Researcher: The site on this target, the Hpt domain-containing protein from Raoultibacter, is built mostly from helices, and it sets greasy aromatic rings beside positively charged side chains. How does one nanobody satisfy both?

Modeller: Greasy surface favors nonpolar partners that shield it from water, while charged groups need opposite charges or hydrogen bonds. Every effect on binding discussed here comes from a model that predicts structures, not from a laboratory test, and the structures themselves are computed too. Whether any of these designs really binds is unknown.

Researcher: These are the starting sequences, numbered straight along each chain rather than by an antibody scheme.

Target, Hpt domain-containing protein: MLDETQIDDLIAHGVDYRGGVERFGGNAAMFEKFIFRYLDDDHYELLVQAIEAGDAEEGFRVAHTLKGVVGNLSFASYFELLEPLTEALRAGDIDAARPLMPSVAKAHEDVTAALERTRS

Starting nanobody: QVQLVESGGGLVQAGGSLRLSCAASGSAGQWEHGGWYRQAPGKQRELVAVIFPRYDGTYADSVEGRSTISSDNAKNTVYLQLSSLKPEDTAVYYCNANSDTPTDMFGWVNYWGQGTQVTVSS

Computed backbone of the complex, before any changes:
Amino acid sequence: MLDETQIDDLIAHGVDYRGGVERFGGNAAMFEKFIFRYLDDDHYELLVQAIEAGDAEEGFRVAHTLKGVVGNLSFASYFELLEPLTEALRAGDIDAARPLMPSVAKAHEDVTAALERTRS
Amino acid sequence: QVQLVESGGGLVQAGGSLRLSCAASGSAGQWEHGGWYRQAPGKQRELVAVIFPRYDGTYADSVEGRSTISSDNAKNTVYLQLSSLKPEDTAVYYCNANSDTPTDMFGWVNYWGQGTQVTVSS
């Protein structure tokens, strides 16, 4: 379904494509269908809103969910960036969470742009 | 330690329906995601359906339109409803489940239970 150039672009932008396909039992078509669902996911935007509001409780709920989403999608580097953010928010420490957001934002933008390029 | 128990298989005529269940037991918490695999004699294990929190199920082409994956978090159980069954659907069906966020996405069910046999007669 995807060609090798498209796969390389996804990998370069944070998608552990071969690991994801392996976890889908070698079913690349199912994995490829699944990762594009991220383009309809709103948890990143909700996370940004919670951080801007200083709302650590809502931030934790959203970050925890988003971490699960990107982990299931095999966005491994994005997942790793969300781990310390989620723990800061679990502790109620918005001031520790805020400086972690730029790296999370970049990971989000990278996978989103790569998915958009691949879909078009 | 989490244990997965598949049930609901059996012998059914073509065109029939079955509902498979996958219950998590032991120290399992809330059900976070689930998947169903199958293995027919002499064939490789193939993924049939997956469900994740907040998403509809995703299905292999071979069962799309004839299957529904769902979850009941109160029972820590994931279901696979199969309808319009065909002899080609004859297989042992296995599940996976995770009761937590998939911090360990790479460790989707490392153990396969005994599975549940589905046999579809013509």

Modeller: In the starting pose, the binder's Phe52, in CDR2, lies against the target's Phe24, Phe34 and Asn72. Nearby, the binder's Asp61 and Glu64 form salt bridges with the target's Lys33. That design is the first template.

Researcher: Trial 1 combines Phe52 to Leu, Thr58 to Gly and Trp108 to Tyr. Thr58, also in CDR2, touches the target's Met30 and hydrogen-bonds to its Arg37; Trp108, in CDR3, only grazes the target's Arg23. What happens?

Modeller: Predicted binding stays about the same, so the template is unchanged. Leu52 keeps Phe34 and Asn72 but loses Phe24, and Gly58 has only faint contacts. Tyr108 now rests against Arg23. Perhaps that gain offsets the losses, but the trial can't separate the three swaps.

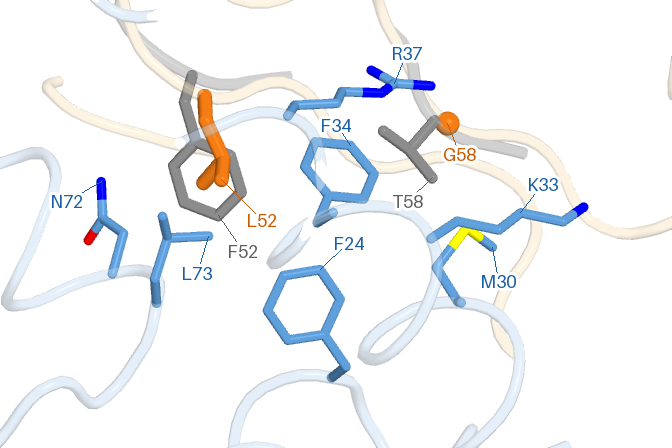
Phe52 to Leu and Thr58 to Gly, old side chains gray and new ones orange, near the target's Phe24, Met30, Phe34, Arg37 and Asn72 in blue. In every panel, a dashed line is a polar contact in that particular model; the description keeps to bonds found in a majority of the models.

Researcher: Trial 2 brings His33 to Ile in CDR1, with Asn98 to Gln and Asp104 to Thr in CDR3. His33 skims the target's Asn72; the other two have no lasting contact with the target.

Modeller: Together they are predicted to boost binding, and all three enter the template. Gln98 now hydrogen-bonds to both the side chain and the backbone of the target's Arg23. Ile33 merely brushes Arg23, and Thr104 still touches nothing. Gln98's longer side chain may explain the gain, though no variant isolates it.

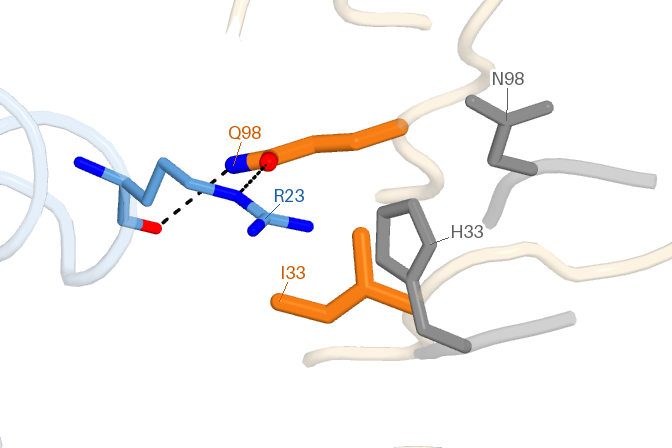
Asn98 to Gln and His33 to Ile beside the target's Arg23, with the old binder laid onto the new pose.

Researcher: Trial 3 is a single swap, Phe52 to Tyr. Phe52 still covers the target's Phe24, Phe34 and Asn72.

Modeller: A large loss: this swap is predicted to diminish binding severely, and the template stays as it was. Tyr52 keeps only Phe34, and the binder's Tyr55 loses its own contact with that residue. The likely problem is the added hydroxyl, which brings bulk and polarity to a greasy spot.

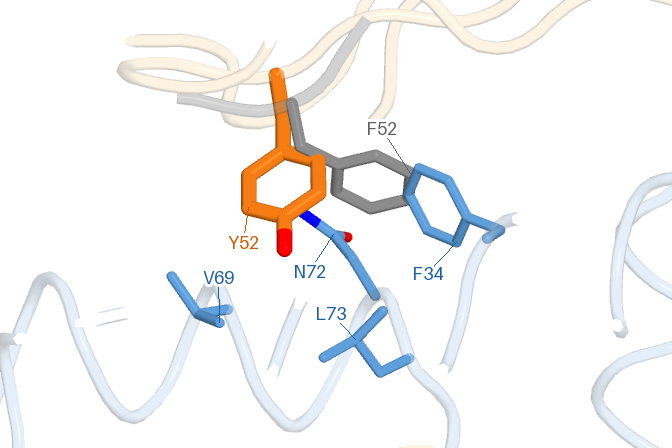
Phe52 to Tyr near the target's Phe34, Val69, Asn72 and Leu73, with the old binder laid onto the new pose.

Researcher: Trial 4 changes Met105 to Asn in CDR3. In the current template, Met105 lies against the target's Gly71, Ser74, Ala76 and Phe79.

Modeller: The swap is predicted to boost binding, so Asn105 joins the template. Asn105 itself has no lasting contact with the target. Its neighbor Phe106 instead picks up Gly71 and Phe79, and an aromatic ring may simply cover that patch better than methionine did.

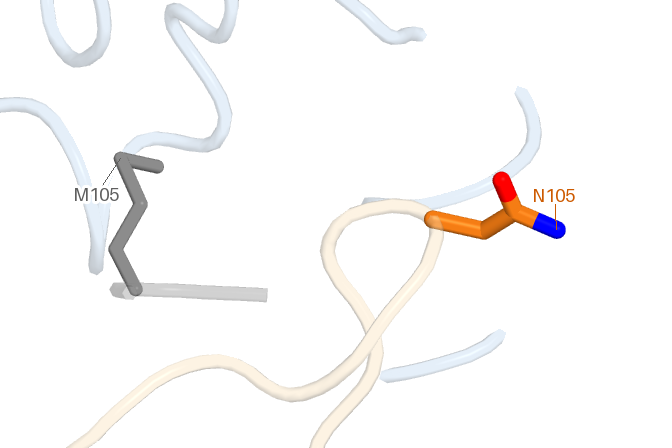
Met105 to Asn, with the old binder laid onto the new pose and no target residue close enough to be drawn.

Researcher: Trial 5 combines Asp56 to Phe, Asn105 to Asp and Phe106 to Leu. The backbone of Asp56, in CDR2, hydrogen-bonds to the target's Arg37. Asn105 is free of the target, and Phe106 covers Gly71, Ser74, Ala76 and Phe79.

Modeller: Binding is predicted to fall sharply, and none of the three is kept. The model doesn't settle on a trustworthy arrangement, so there are no new contacts to interpret and no way to divide the blame.

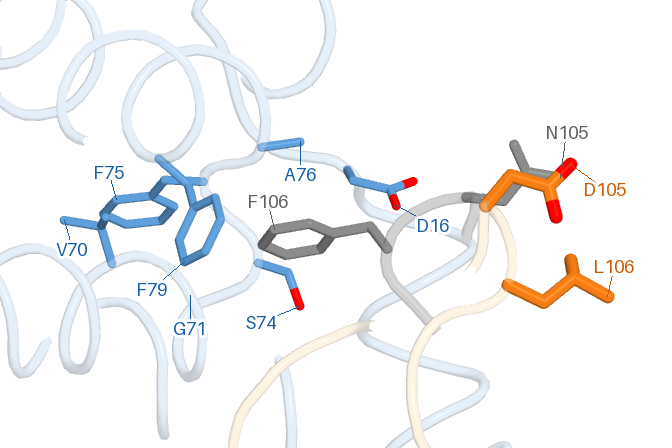
Phe106 to Leu and Asn105 to Asp near the target's Gly71, Ser74, Ala76 and Phe79, with the variant laid onto the earlier design's pose.

Researcher: Trial 6 is Gly57 to Thr. Gly57 sits in CDR2, where its backbone hydrogen-bonds to the target's Arg37.

Modeller: This too is predicted to diminish binding by a wide margin, and the template keeps Gly57. Again the predicted pose is too uncertain to read. Glycine has no side chain, so threonine's extra bulk may be what this spot can't absorb.

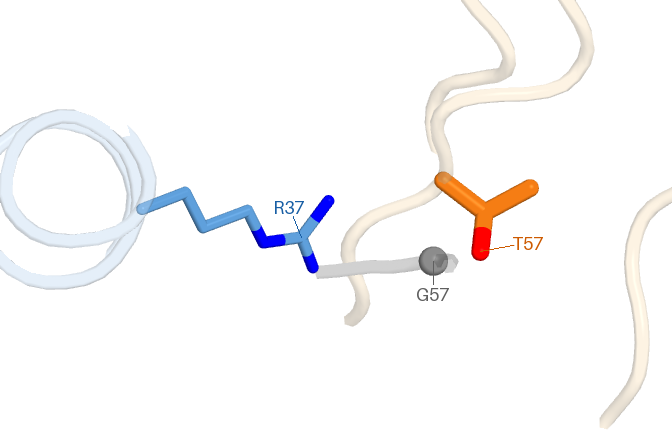
Gly57 to Thr beside the target's Arg37.

Researcher: Trial 7 takes Tyr59 to His, at the end of CDR2. Tyr59 reaches the target's Lys33 through a backbone hydrogen bond.

Modeller: Predicted binding drops heavily, so Tyr59 stays. Yet His59 makes the same backbone hydrogen bond to Lys33. The listed contacts don't explain the loss.

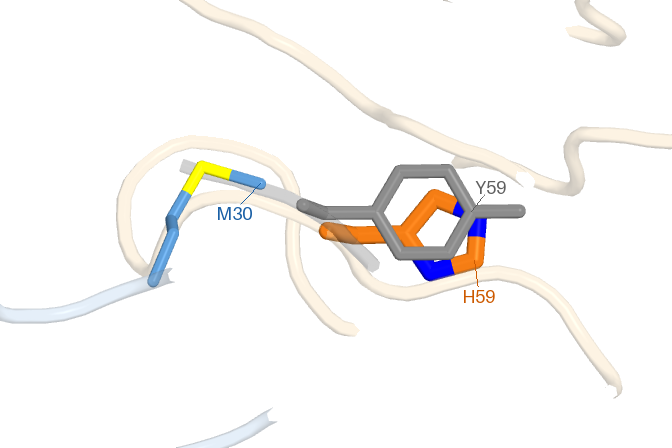
Tyr59 to His near the target's Met30.

Researcher: Trial 8 puts three swaps into CDR2: Phe52 to Ile, Arg54 to Tyr and Tyr55 to His. Phe52 now also covers the target's Arg23, along with Phe24, Phe34 and Asn72. Arg54 rests on Thr65. Tyr55 touches Phe34, Arg37 and Val69, and hydrogen-bonds to Asp41.

Modeller: The set is predicted to diminish binding, plainly though not drastically, and the template holds. Ile52 gains Leu73 but gives up Arg23 and Phe24. Tyr54 adds His43, and His55 keeps its bond to Asp41 but leaves Phe34. The backbone hydrogen bonds from the binder's Asp56 and Gly57 to Arg37 also vanish, which may account for part of the loss.

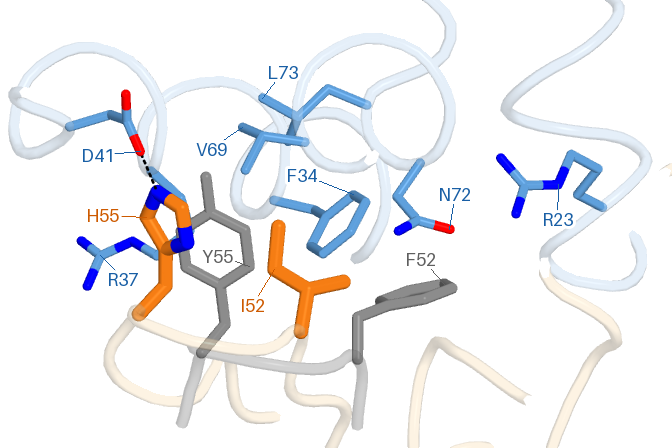
Tyr55 to His and Phe52 to Ile among the target's Arg23, Phe34, Arg37, Asp41, Val69, Asn72 and Leu73.

Researcher: Trial 9 is Glu32 to Asn in CDR1. Glu32 makes only slight contact with the target's Asn72.

Modeller: Here the swap is predicted to boost binding, and Asn32 becomes part of the template. Its side chain hydrogen-bonds to the target's Asn72. That new polar link, made without a charge, is the probable reason.

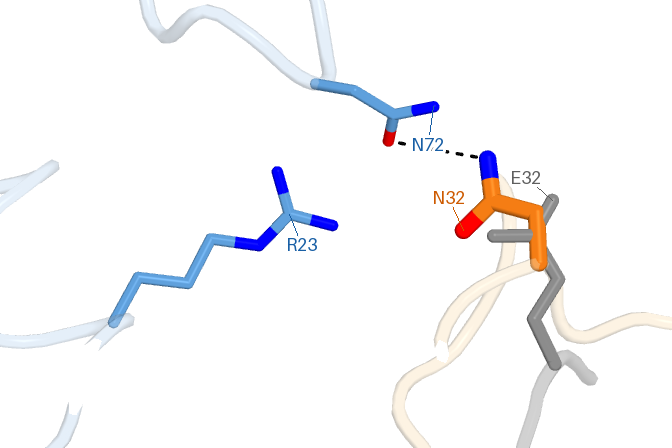
Glu32 to Asn near the target's Arg23 and Asn72.

Researcher: Trial 10 is Thr103 to Arg in CDR3. In the present template, Thr103 has no lasting contact with the target.

Modeller: Binding is predicted to diminish plainly, and Thr103 remains. Arg103 finds no lasting partner either, so the contacts leave this result unexplained. One possibility is that an added positive charge suits a site already rich in them poorly.

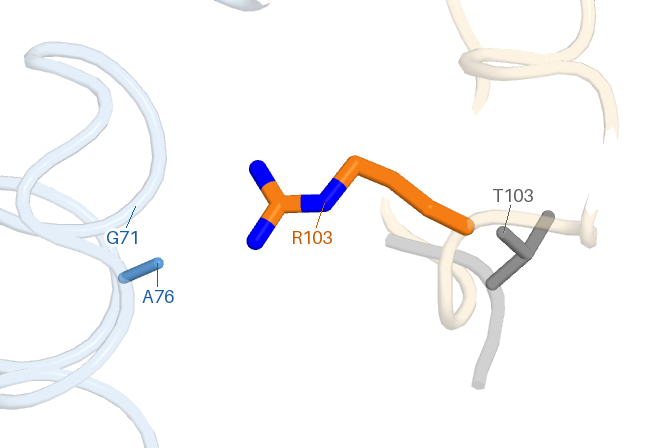
Thr103 to Arg near the target's Gly71 and Ala76.

Researcher: Trial 11 repeats Thr103 to Arg, together with Pro53 to Ser and Thr58 to Gly. Pro53, in CDR2, skims the target's Asn72. Thr58 touches Met30 and Lys33 and hydrogen-bonds to Arg37.

Modeller: A steep predicted loss of binding, so all three are dropped. Ser53 and Arg103 have no lasting contact, and Gly58 is left with traces. The binder's Tyr59 and Glu64 both lose their links to the target's Lys33. Missing polar contacts probably contribute, but the swaps can't be ranked against one another.

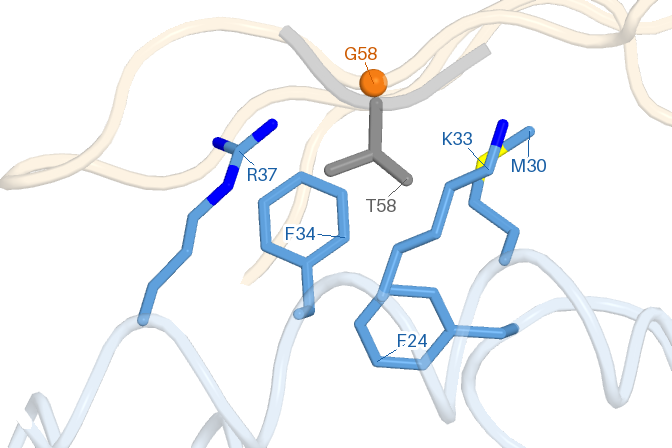
Thr58 to Gly near the target's Phe24, Met30, Lys33, Phe34 and Arg37.

Researcher: Trial 12 keeps Thr58 to Gly and Thr103 to Arg, and adds Phe106 to Arg. The roles of Thr58 and Thr103 are unchanged, and Phe106 still covers the target's Gly71, Ser74, Ala76 and Phe79.

Modeller: The trio is predicted to diminish binding greatly, and the template is untouched. Arg106 loses that whole patch, Gly58 again has only weak contacts, and Arg103 has none that last. Swapping a greasy ring for a charged chain likely hurts, though the other two swaps cloud the verdict.

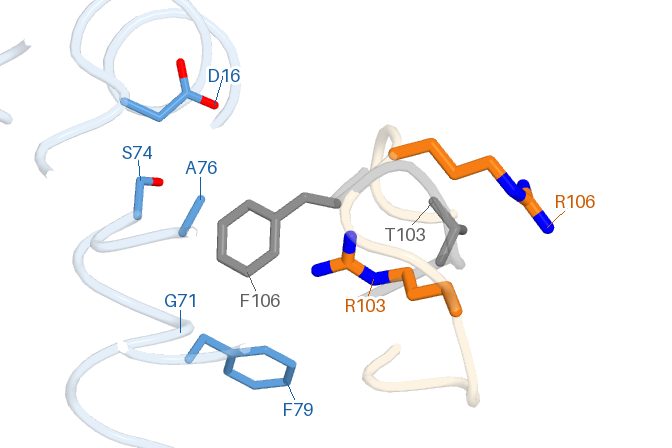
Phe106 to Arg and Thr103 to Arg near the target's Asp16, Gly71, Ser74, Ala76 and Phe79.

Researcher: Trial 13 has Ile33 to Glu, Gln98 to Glu and Phe106 to Gln. Ile33 grazes the target's Arg23, Gln98 hydrogen-bonds to Arg23 and lies against it, and Phe106 has the same patch as before.

Modeller: Binding is predicted to suffer a large drop, and the template stands. Both new glutamates form salt bridges with Arg23, but Gln106 has no lasting contact with the target. The binder's Pro102 and Trp108 also lose their contacts. The added charge pairs apparently don't repay the lost packing, at least in this combination.

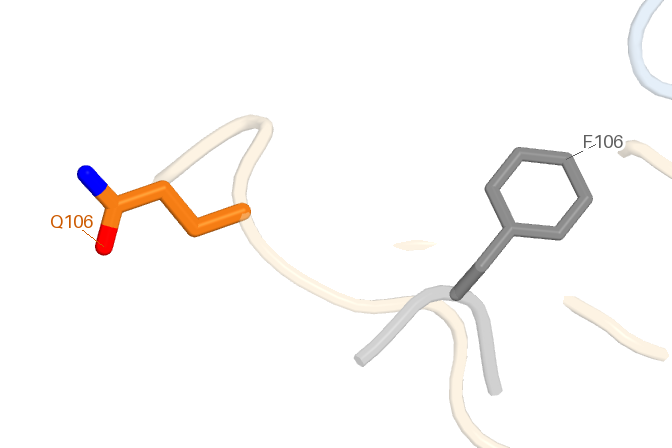
Phe106 to Gln, with the old binder laid onto the new pose and no target residue close enough to be drawn.

Researcher: Trial 14 tests Pro53 to Ser alone. Pro53 still has just a light touch on the target's Asn72.

Modeller: Even alone, it is predicted to diminish binding strongly, so Pro53 stays. Ser53 keeps the same light touch, but the neighboring Tyr55 loses its hydrogen bond to the target's Asp41. Proline is the stiffer residue, so serine may loosen the loop.

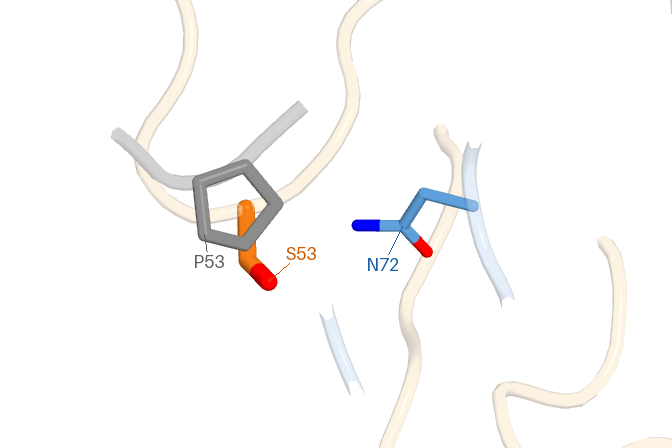
Pro53 to Ser beside the target's Asn72.

Researcher: Trial 15 returns to Gly57 to Thr, now on a template that carries Asn32. Gly57's backbone hydrogen bond to the target's Arg37 is still there.

Modeller: The result is again a large predicted loss, and Gly57 is retained. This time the pose can be read: Thr57 keeps the backbone bond, while the binder's Tyr55 loses Phe34, Arg37 and its hydrogen bond to Asp41. The added side chain may be disturbing its neighbors.

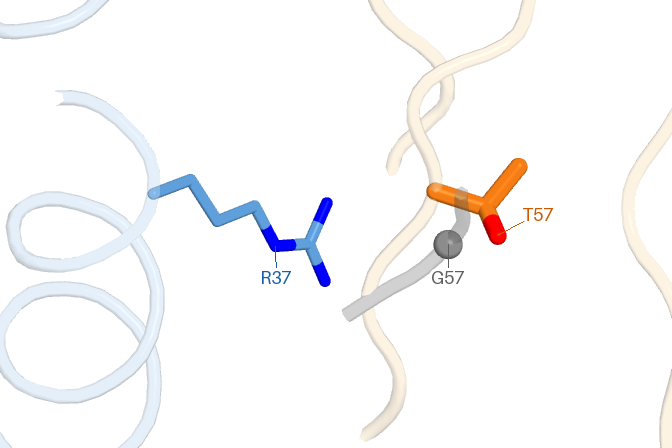
Gly57 to Thr beside the target's Arg37, on the later template.

Researcher: Trial 16 isolates Phe52 to Leu. Phe52 covers the target's Arg23, Phe24, Phe34 and Asn72.

Modeller: Alone on this template, the swap is predicted to diminish binding severely, and Phe52 is kept. Leu52 holds Phe34 and Asn72 but loses Arg23 and Phe24. The binder's Tyr55 also leaves Phe34. Leucine is smaller and has no ring, so it probably covers too little.

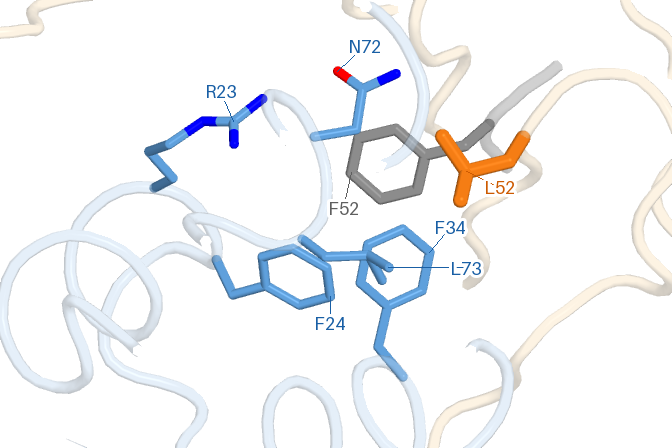
Phe52 to Leu among the target's Arg23, Phe24, Phe34, Asn72 and Leu73.

Researcher: Trial 17 groups Ile33 to Ala, Arg54 to Lys and Tyr59 to Ser. Ile33 brushes the target's Arg23, Arg54 rests on Thr65, and Tyr59's backbone bonds to Lys33.

Modeller: The group is predicted to cut binding sharply, and the template doesn't change. Ala33 and Lys54 have only slight contacts, and Ser59 loses the backbone bond. The binder's Asp61 also loses its salt bridge to Lys33. Smaller side chains may leave the interface looser, but no one swap can be blamed.

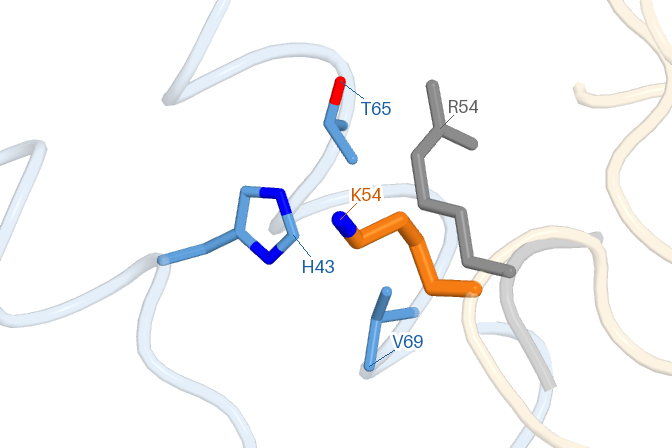
Arg54 to Lys near the target's His43, Thr65 and Val69.

Researcher: Trial 18 joins Phe52 to Leu with Arg54 to Asp and Asp56 to Ser. Phe52 and Arg54 have the contacts already described, and Asp56's backbone bonds to the target's Arg37.

Modeller: Predicted binding falls far below the template's, which therefore stays. Leu52 again loses Arg23 and Phe24, Asp54 has no lasting contact, and Ser56 hydrogen-bonds to Arg37 through its side chain. Leu52 alone already costs a great deal, so the share of the other two is unclear.

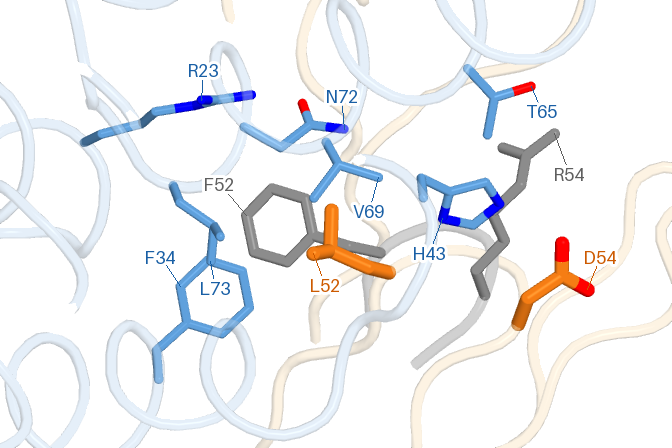
Phe52 to Leu and Arg54 to Asp near the target's Arg23, Phe34, Thr65, Asn72 and Leu73.

Researcher: Which design is the overall best, then?

Modeller: The template that carries Asn32, Ile33, Gln98, Thr104 and Asn105. It is predicted to bind far better than the starting nanobody, and its computed interface is confident.

Final nanobody: QVQLVESGGGLVQAGGSLRLSCAASGSAGQWNIGGWYRQAPGKQRELVAVIFPRYDGTYADSVEGRSTISSDNAKNTVYLQLSSLKPEDTAVYYCNAQSDTPTTNFGWVNYWGQGTQVTVSS

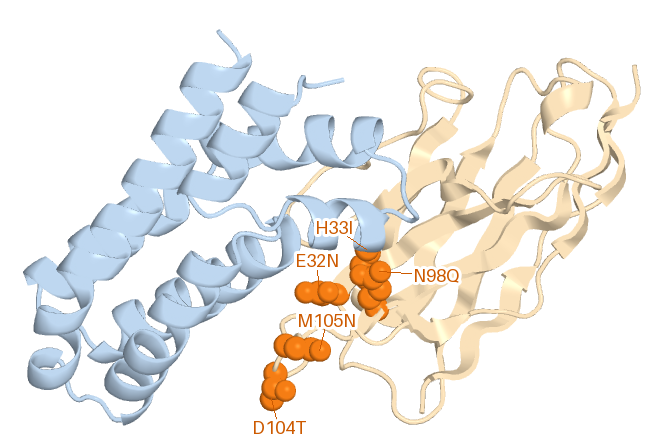
The whole final complex, target pale blue and binder pale orange, with the side chains that differ from the start as orange spheres.

Researcher: What does this target want from a binder?

Modeller: The predictions favor phenylalanine at binder position 52, against the target's Arg23, Phe24, Phe34 and Asn72. Tyrosine or leucine alone costs a lot there, although leucine in the first mixed trial was neutral. An aromatic residue also looks right at 106, over Gly71, Ser74, Ala76 and Phe79; leucine, arginine and glutamine all appeared in losing sets, but never alone.

Researcher: And the polar side?

Modeller: Asn32 is favored for its hydrogen bond to the target's Asn72. Gln98 suits Arg23, though it arrived with two other swaps. Asp61 and Glu64 offer the negative charge that Lys33 calls for, but neither was ever varied. Thr58 looks useful for its bond to Arg37, yet glycine there was tried only in mixtures.

Researcher: What should be avoided?

Modeller: Changes to the CDR2 frame. Threonine at 57, serine at 53 and histidine at 59 are each predicted to cost heavily, even where direct contacts survive. Arginine at 103 is also disfavored. At 105, asparagine beats methionine without touching the target, so a residue can help by leaving room for its neighbor.